Changing an antibody interface with an NTF2 domain-containing protein

The target was a eukaryotic NTF2 domain-containing protein with this sequence: MEEQVEMVGRAFVDHYYHLFDNDRAALSSLYQPTSILTFEGQKIVGVDDISSKLHQLPFDQSKHLISTIDSQPSSSSGGIMVFVSGSLQLPGEEHQLRFSQMFHLIPTPQGSFFVQNDIFRFNYG

The starting binder was an antibody Fv, made of heavy-chain and light-chain variable domains: VH: EVQLVESGGGLVQPGGSLRLSCAASGFTSSYFNAHWVRQAPGKGLEWVAYIGTLFDTKSYADSVKGRFTISADTSKNTAYLQMNSLRAEDTAVYYCARFLDSLFIVTGFAYWGQGTLVTVSS VL: DIQMTQSPSSLSASVGDRVTITCRASQSVGKYLAWYQQKPGKAPKLLIYSASTLQSGVPSRFSGSRSGTDFTLTISSLQPEDFATYYCQQLESRPFTFGQGTKVEIK

The two are predicted to dock like this:
């Protein structure tokens, strides 16, 4: 159980940031109509609005460098909390931007997972 | 390579029991799930049951609820369908099926076994 | 339970014809719809998932589309190996119901 939750969390992080950095439009497949993204305090609901927000971010040719991944079961119903810390490297930028991101993955009726909650913060300091 | 192999079908009288097995191989994930889908002779496809082993999730079609029990042995990569109180309308080829090995993309059943025939008659 | 109404139940066509098969869901299933091909004595084969995504190894003459709760499988130029029965399946919620099937026969 605990090892499987950690394995799913790592697989998700690898998948998510690979898509973000290489095929951002494909991120829409990870969300559902009930999904909520909070990006730097801005709350966005639903697949189309979340996808639109993510596509508009000025992170073209970005590279996410992952430092830590923590995964926990959120309930007996199969949810998984994933907390990520790392840095975002942009072309032409000398300084990397530190960030934290939390995902709440919910099992689907099909046996996959989708992102119910997504919270992103830059870590200034 | 990914394979699903069903076994355990046969002829049984109404009210009888059978246990079907679905042995899976070639999967790279320790997370295991399986679906059962049946097809009566000359008829269409009917989804029957699901098990996901990460959180021991089970689900059944109303037509079999209370009579069929799905289970899994993850050490053997095998799912089981215990069928009790069998009826003539349960006569079908029983397939096990699985989504493409992706945890984050909803697909369809990319993997199917060959099927095992269950015949319920007097 | 979500009912999937598939039409037609059968059709006859010639090699080279454009074939369309429709499937209507009794309520919204989003894009969670798959199409399968089945030949006699064989297990079904996945053709399309998520309404319009072609499964790996499936010829590009197969395509899927969605308009609300109506879904269409199209074979742009029917080939001899395409004579089979086709099923749609919703994957929005359990039970994952199938349409009743469409048999495509050679004219």
């Amino acid at each position: 159980m605990e090892e499987q939750v950690e394995m799913v969390g790592r697989a998700f992080v690898d998948h998510y940031y690979h898509l973000f950095d290489n095929d951002r439009a494909a991120l829409s497949s990870l969300y559902q109509p009930t999904s909520i993204l909070t990006f730097e305090g801005q709350k966005i609901v639903g697949v189309d609005d979340i996808s639109s927000k993510l596509h508009q971010l000025p992170f073209d040719q970005s590279k996410h460098l992952i430092s830590t991944i923590d995964s926990q079961p959120s309930s007996s119903s199969g949810g998984i909390m994933v907390f990520v810390s790392g840095s975002l490297q942009l072309p032409g930028e000398e300084h990397q931007l530190r960030f934290s991101q939390m995902f709440h993955l919910i099992p689907t009726p099909q046996g996959s997972f989708f992102v119910q909650n997504d919270i992103f913060r830059f870590n200034y300091g | 390579e990914v394979q699903l192999v069903e076994s355990g079908g046969g002829l049984v009288q109404p009210g009888g029991s059978l246990r079907l097995s679905c042995a899976a191989s070639g999967f790279t994930s320790s997370y295991f799930n399986a679906h059962w889908v049946r097809q009566a002779p000359g008829k269409g496809l009917e989804w029957v049951a699901y098990i996901g082993t990460l959180f021991d999730t089970k689900s059944y079609a109303d037509s079999v609820k209370g009579r069929f029990t799905i289970s899994a042995d993850t050490s053997k990569n095998t799912a089981y369908l215990q069928m009790n109180s069998l009826r003539a309308e349960d006569t079908a080829v029983y397939y096990c099926a699985r989504f493409l090995d992706s945890l984050f993309i909803v697909t369809g059943f990319a993997y199917w076994g060959q099927g095992t025939l269950v015949t319920v008659s007097s | 339970d979500i009912q999937m109404t598939q039409s037609p139940s059968s059709l006859s066509a010639s090699v080279g014809d454009r074939v369309t098969i429709t499937c209507r869901a009794s309520q919204s299933v989003g894009k969670y719809l798959a199409w399968y091909q089945q030949k006699p004595g064989k297990a079904p084969k996945l053709l399309i998932y998520s309404a319009s995504t072609l499964q790996s190894g499936v010829p590009s003459r197969f395509s899927g589309s969605r308009s609300g709760t109506d879904f269409t499988l199209t074979i742009s130029s029917l080939q001899p190996e395409d004579f089979a029965t086709y099923y749609c399946q919703q994957l929005e919620s359990r039970p994952f119901t199938f349409g009743q099937g469409t048999k495509v026969e050679i004219k």

The site combined a helical surface of the target, including Gln4, Met7, Val8, Ala11, Phe12 and His15, with a loop bearing Pro109 and Gln110 and the strand that follows, Gly111 to Phe113. Residues are numbered sequentially along each chain, not by an antibody convention. All structures and binding outcomes here were computed, and none was measured.

At the start, heavy-chain Phe104 in CDR-H3 lay among target Val8, Ala11, Phe12, His15 and Phe113, and heavy-chain Leu103 formed a backbone-to-backbone hydrogen bond with that same Phe113. Heavy-chain Leu54 and Phe55 covered an adjoining, largely nonpolar patch. Heavy-chain Phe99 and Val106 joined light-chain Leu91, Arg94 and Phe96 around the target loop. Each variant was compared with the baseline, the best design up to that point.

The first variant carried heavy-chain Phe109Met in CDR-H3. It outperformed the starting design in silico and became the baseline. Neither side chain made lasting contact with the target, but the interface shifted elsewhere. Heavy-chain Asn33 gained a hydrogen bond to the backbone of target Gly111, and heavy-chain Ile105 gained a backbone hydrogen bond to target Ser112, while heavy-chain Leu103 lost its contact with target Val8. The flexible methionine may have let the loop settle better against the target strand.

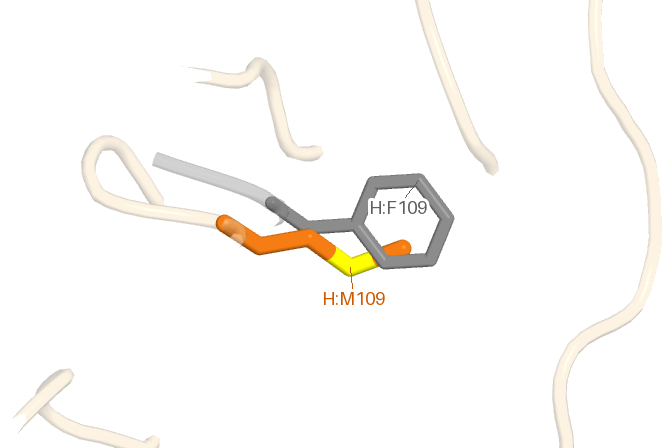
Heavy-chain Phe109Met is shown with the old side chain gray and the new one orange; target residues, blue in close-ups, are too distant to appear here. The close-ups each come from a single predicted structure, whose polar contacts are dashed; the description keeps to bonds found in a majority of the models.

With heavy-chain Val106Asn, also in CDR-H3, predicted binding was much weaker, and the baseline was kept. Valine had rested against target Gln110, whereas the asparagine variant could not be placed reliably on the target. A compact nonpolar side chain may suit this spot better than an amide, which needs hydrogen-bond partners when shielded from water.

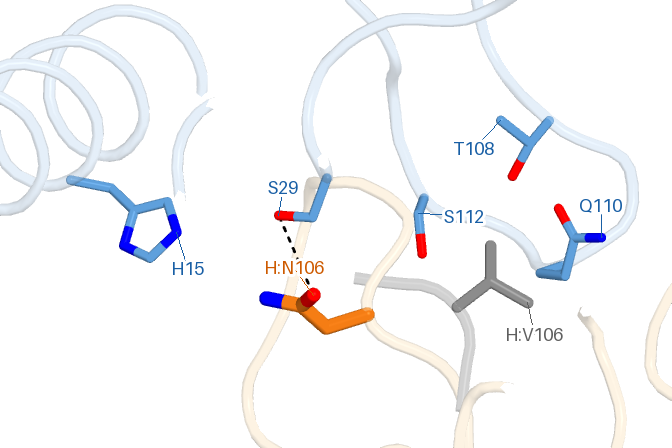
Heavy-chain Val106Asn is shown with target His15, Ser29, Thr108, Gln110 and Ser112.

Heavy-chain Phe104Tyr underperformed the baseline in silico by a wide margin and was discarded. Phenylalanine had nestled among target Ala11, Phe12, His15 and Phe113, but tyrosine gave no dependable model of the complex. The two differ only by a hydroxyl at the tip of the ring, so a likely explanation is that this mostly hydrophobic pocket could not accommodate a polar group at that point.

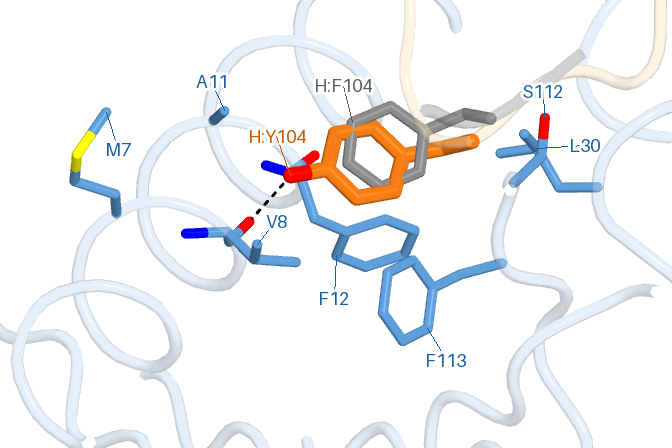
Heavy-chain Phe104Tyr is shown among target residues including Val8, Ala11, Phe12, Leu30 and Phe113.

In CDR-H1, heavy-chain Tyr31Ile left predicted binding about the same and was not adopted. Isoleucine kept the tyrosine's contacts with target Gln4 and Met7 and also reached Val8. However, heavy-chain Leu54 lost its own contact with that valine, and heavy-chain Asn33 lost its bond to target Gly111. The gain and the losses may have cancelled.

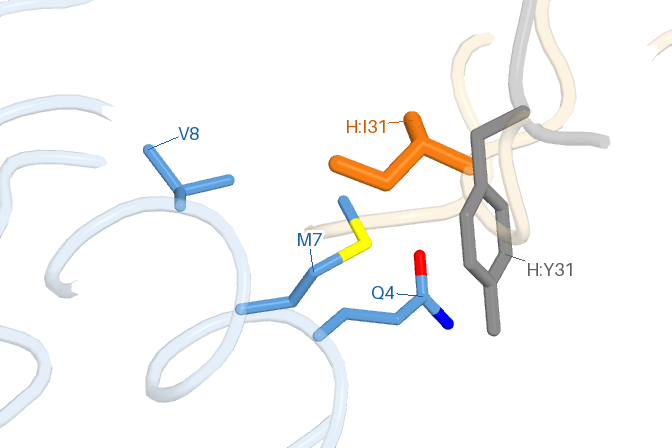
Heavy-chain Tyr31Ile is shown beside target Gln4, Met7 and Val8.

The next variant paired heavy-chain Tyr31Phe with light-chain Arg94Leu in CDR-L3. Its predicted binding was weaker, so neither change was kept. Where tyrosine had lain against target Gln4 and Met7, phenylalanine only grazed Gln4. Arginine had donated a hydrogen bond to the backbone of target Pro109, which a leucine side chain cannot do, and only faint contact remained. The bond from heavy-chain Asn33 to target Gly111 also disappeared. Either change, or both, could have been responsible.

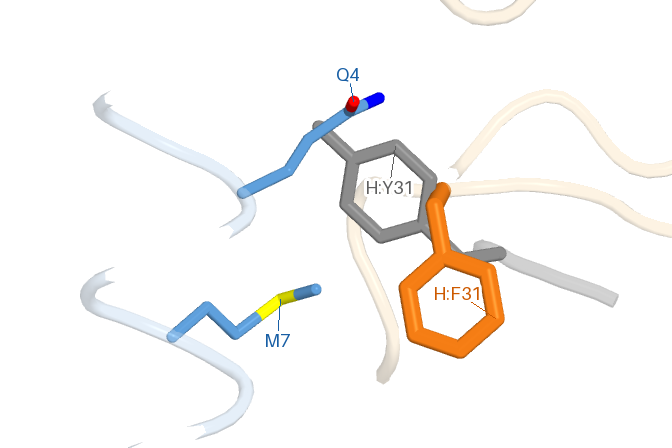
Heavy-chain Tyr31Phe is shown beside target Gln4 and Met7.

Heavy-chain Phe55Thr, in CDR-H2, roughly matched the baseline in silico and did not replace it. The ring had touched target Met1, Val5, Ile80 and Phe113, while the smaller threonine met target Pro107 instead. That these hydrophobic contacts could be given up suggests that they contributed less than their extent implied.

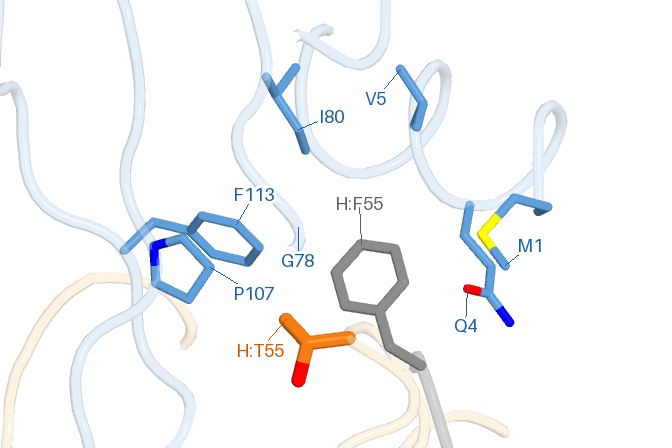
Heavy-chain Phe55Thr is shown with target residues including Met1, Val5, Ile80, Pro107 and Phe113.

At the neighbouring position, heavy-chain Leu54Ser weakened predicted binding and was dropped. Leucine had bridged target Gln4 and Val8 on the helix and Phe113 on the strand. Serine merely brushed target Met1 and Gln4, and the hydrogen bonds from heavy-chain Asn33 and Ile105 to the strand were lost. The leucine's nonpolar bulk probably both covered this patch and steadied the binder over the strand.

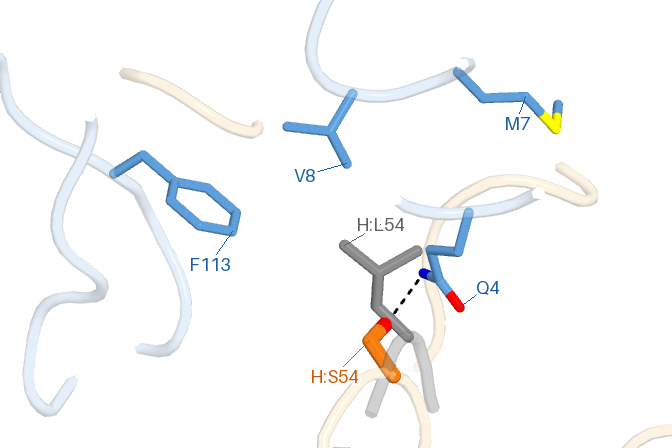
Heavy-chain Leu54Ser is shown with target Gln4, Met7, Val8 and Phe113.

Predicted binding was essentially unchanged by heavy-chain Phe104Trp, and phenylalanine stayed in the baseline. Tryptophan engaged the same target residues, Ala11, Phe12, His15 and Phe113. The pocket thus appeared to have room for a larger aromatic group, which points to the hydroxyl, more than overall size, as the difficulty with tyrosine.

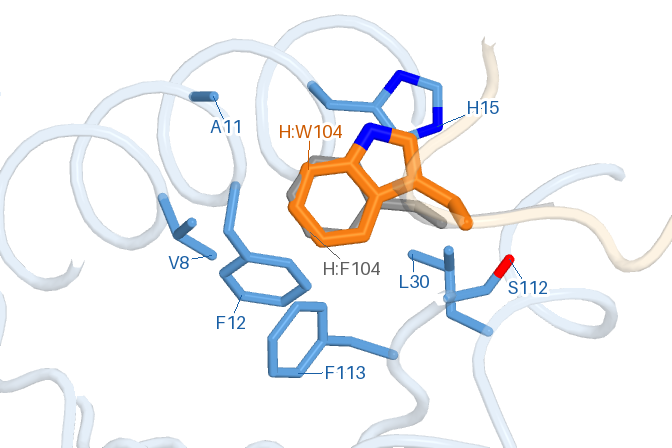
Heavy-chain Phe104Trp is shown among target residues including Ala11, Phe12, His15 and Phe113.

Light-chain Glu92Leu, in CDR-L3, performed on a par with the baseline in silico and was not carried forward. Glutamate had only skimmed target Pro109 and Gln110. The leucine residue made a backbone hydrogen bond to Gln110, but light-chain Phe96 lost contact with target Pro109. This looked like an even exchange, with little evident role for the glutamate's charge.

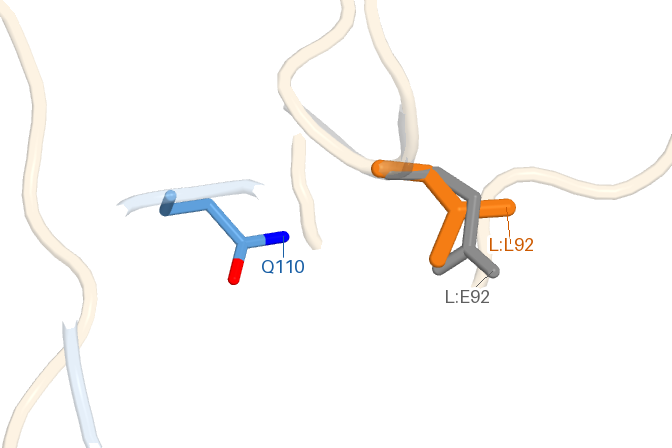
Light-chain Glu92Leu is shown beside target Gln110.

Heavy-chain Ala34Leu in CDR-H1 was combined with heavy-chain Ser102Asn in CDR-H3. Predicted binding was stronger, and both changes entered the baseline. Position 34 had no persistent contact with the target before or after, and position 102 traded a marginal contact with target Ser112 for one with His15. These contacts did not explain the gain, and neither change was tested alone.

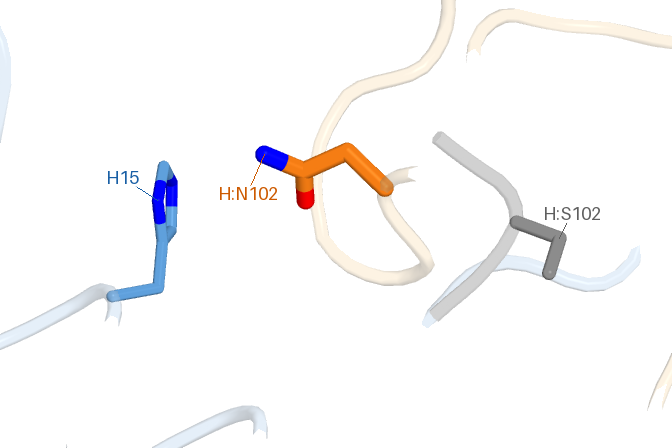
Heavy-chain Ser102Asn is shown near target His15, with the old binder superimposed on the new pose.

A variant with heavy-chain Phe104Leu greatly underperformed this baseline in silico and was set aside. Phenylalanine had contacted target Val8, Ala11, Phe12, His15 and Phe113; with leucine, no trustworthy binding arrangement emerged. Hydrophobicity alone therefore seemed insufficient. Taken together, the changes at this position suggested that the pocket needed a broad, flat ring without a hydroxyl at its tip.

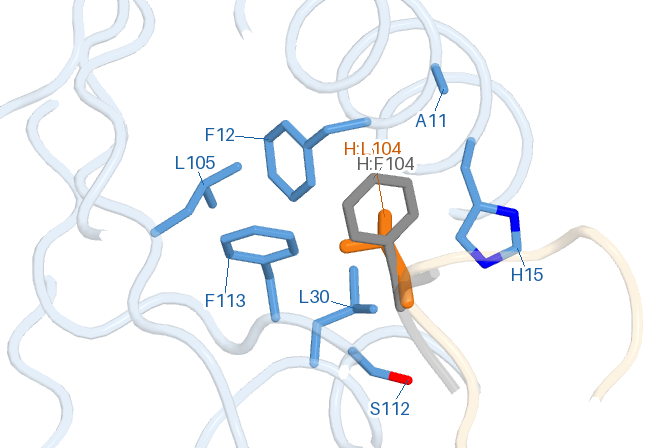
Heavy-chain Phe104Leu is shown among target residues including Ala11, Phe12, His15, Leu30 and Phe113.

Together, heavy-chain Thr53Asn in CDR-H2 and heavy-chain Asn102Arg gave weaker predicted binding, and the baseline stood. Position 53 remained in glancing contact with target Gln4, while position 102 moved its slight contact from target His15 to Ser112. Heavy-chain Phe55 even gained a contact with target Val5. Nothing in these shifts accounted for the decline or showed which change caused it.

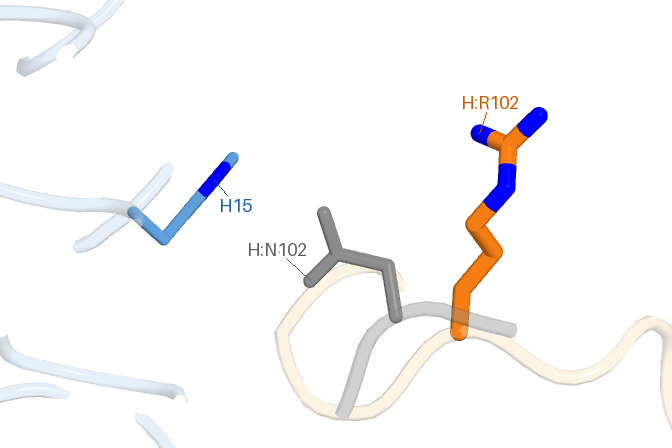
Heavy-chain Asn102Arg is shown near target His15.

Heavy-chain Ile105Leu, in CDR-H3, outperformed the baseline in silico and was carried forward. The backbone hydrogen bond to target Ser112 persisted, and heavy-chain Tyr50 now pressed against target Gln110. Leucine is the same size as isoleucine but branches farther from the backbone, which may have allowed a closer fit around the target loop.

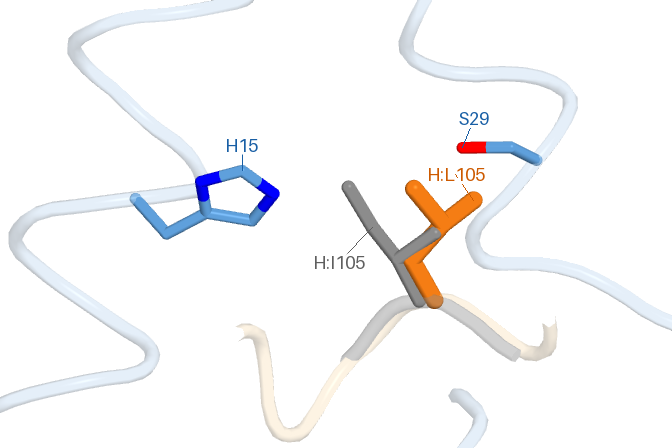
Heavy-chain Ile105Leu is shown with target His15 and Ser29.

When heavy-chain Val106Pro was joined by light-chain Gly30Asp in CDR-L1, predicted binding was far weaker, and both were rejected. Proline still met target Gln110, and light-chain position 30 made no stable target contact in either form. Heavy-chain Leu103 regained target Val8, but heavy-chain Leu105 lost its bond to target Ser112, and heavy-chain Asn33 and Tyr50 lost their packing against target Gly111 and Gln110, respectively. Proline restricts the backbone and may have distorted CDR-H3, although an effect of the aspartate could not be excluded.

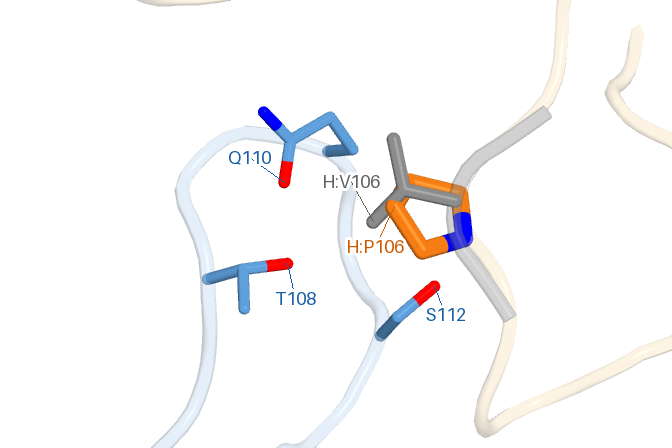
Heavy-chain Val106Pro is shown with target Thr108, Gln110 and Ser112.

Heavy-chain Leu105Arg underperformed in silico, so leucine was retained. The backbone hydrogen bond to target Ser112 gave way to a faint contact. The long, charged side chain may have drawn the backbone out of position, illustrating how even a backbone bond can depend on the side chain attached.

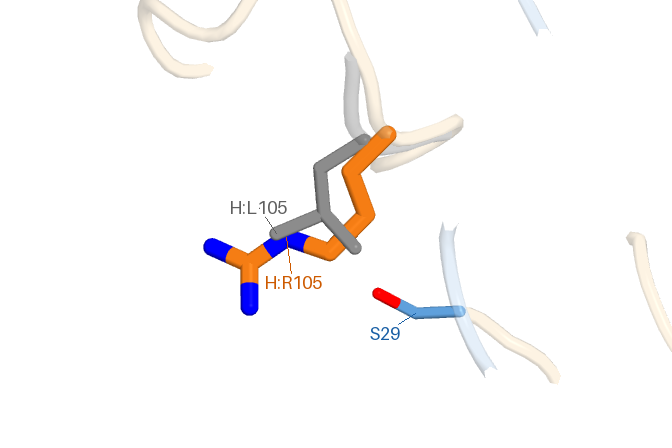
Heavy-chain Leu105Arg is shown near target Ser29.

Heavy-chain Thr28Ser in CDR-H1, made with light-chain Leu91Ile in CDR-L3, resulted in weaker predicted binding, and neither was adopted. Heavy-chain position 28 had no sustained target contact with either residue. Light-chain position 91 kept its backbone hydrogen bond to target Gln110, but heavy-chain Tyr50 lost contact with that glutamine. Packing around the target loop may have loosened, though the pairing left the responsible change uncertain.

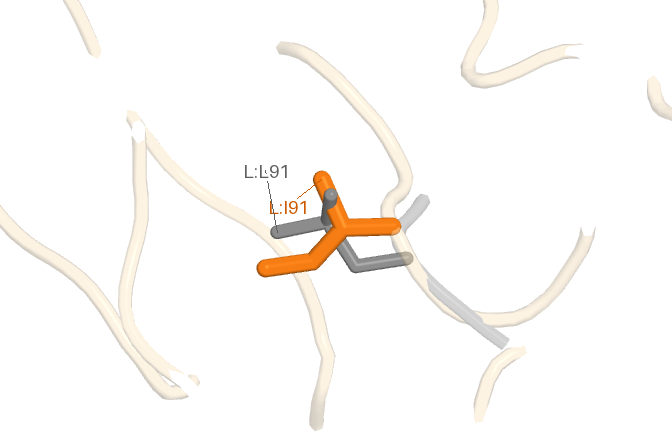
Light-chain Leu91Ile is shown with no target residue near enough to be drawn.

The best design carried the heavy-chain changes Ala34Leu, Ser102Asn, Ile105Leu and Phe109Met, with the light chain unaltered. Its modelled interface was confident, and its predicted binding was far stronger than that of the starting design.

Its sequence was: VH: EVQLVESGGGLVQPGGSLRLSCAASGFTSSYFNLHWVRQAPGKGLEWVAYIGTLFDTKSYADSVKGRFTISADTSKNTAYLQMNSLRAEDTAVYYCARFLDNLFLVTGMAYWGQGTLVTVSS VL: DIQMTQSPSSLSASVGDRVTITCRASQSVGKYLAWYQQKPGKAPKLLIYSASTLQSGVPSRFSGSRSGTDFTLTISSLQPEDFATYYCQQLESRPFTFGQGTKVEIK

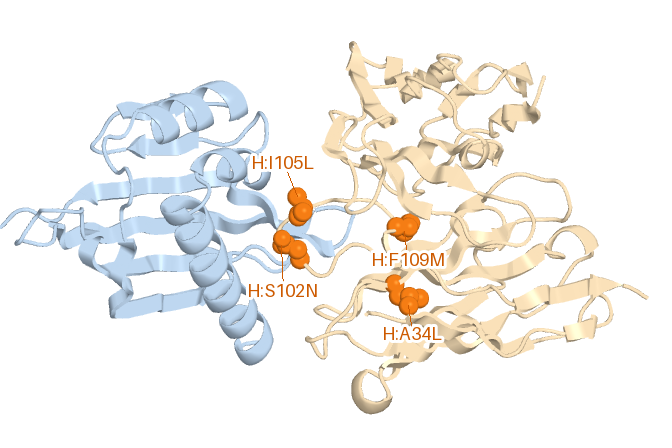
The whole final complex is shown with the target pale blue, the binder pale orange and the side chains that differ from the start as orange spheres.

For this target, the predictions favored an aromatic anchor at heavy-chain position 104, phenylalanine or tryptophan, in the pocket between the target helix and Phe113. They favored a nonpolar leucine at heavy-chain 54 over target Val8 and Phe113, and leucine and valine at heavy-chain 105 and 106. Hydrogen bonds from heavy-chain Asn33, Leu103 and Leu105 held the target strand, while heavy-chain Tyr50, Phe99 and Val106 and light-chain Leu91, Glu92, Arg94 and Phe96 surrounded target Pro109 and Gln110. Away from direct contact, methionine was preferred to phenylalanine at heavy-chain 109, and heavy-chain Leu34 and Asn102 were favored as a pair. Heavy-chain 31 and 55 and light-chain 92 each tolerated a quite different side chain.

The predictions disfavored tyrosine or leucine at heavy-chain 104, serine at heavy-chain 54, arginine at heavy-chain 105 and asparagine at heavy-chain 106. Proline at heavy-chain 106 and the loss of light-chain Arg94 were also suspect, although each was seen only alongside another change.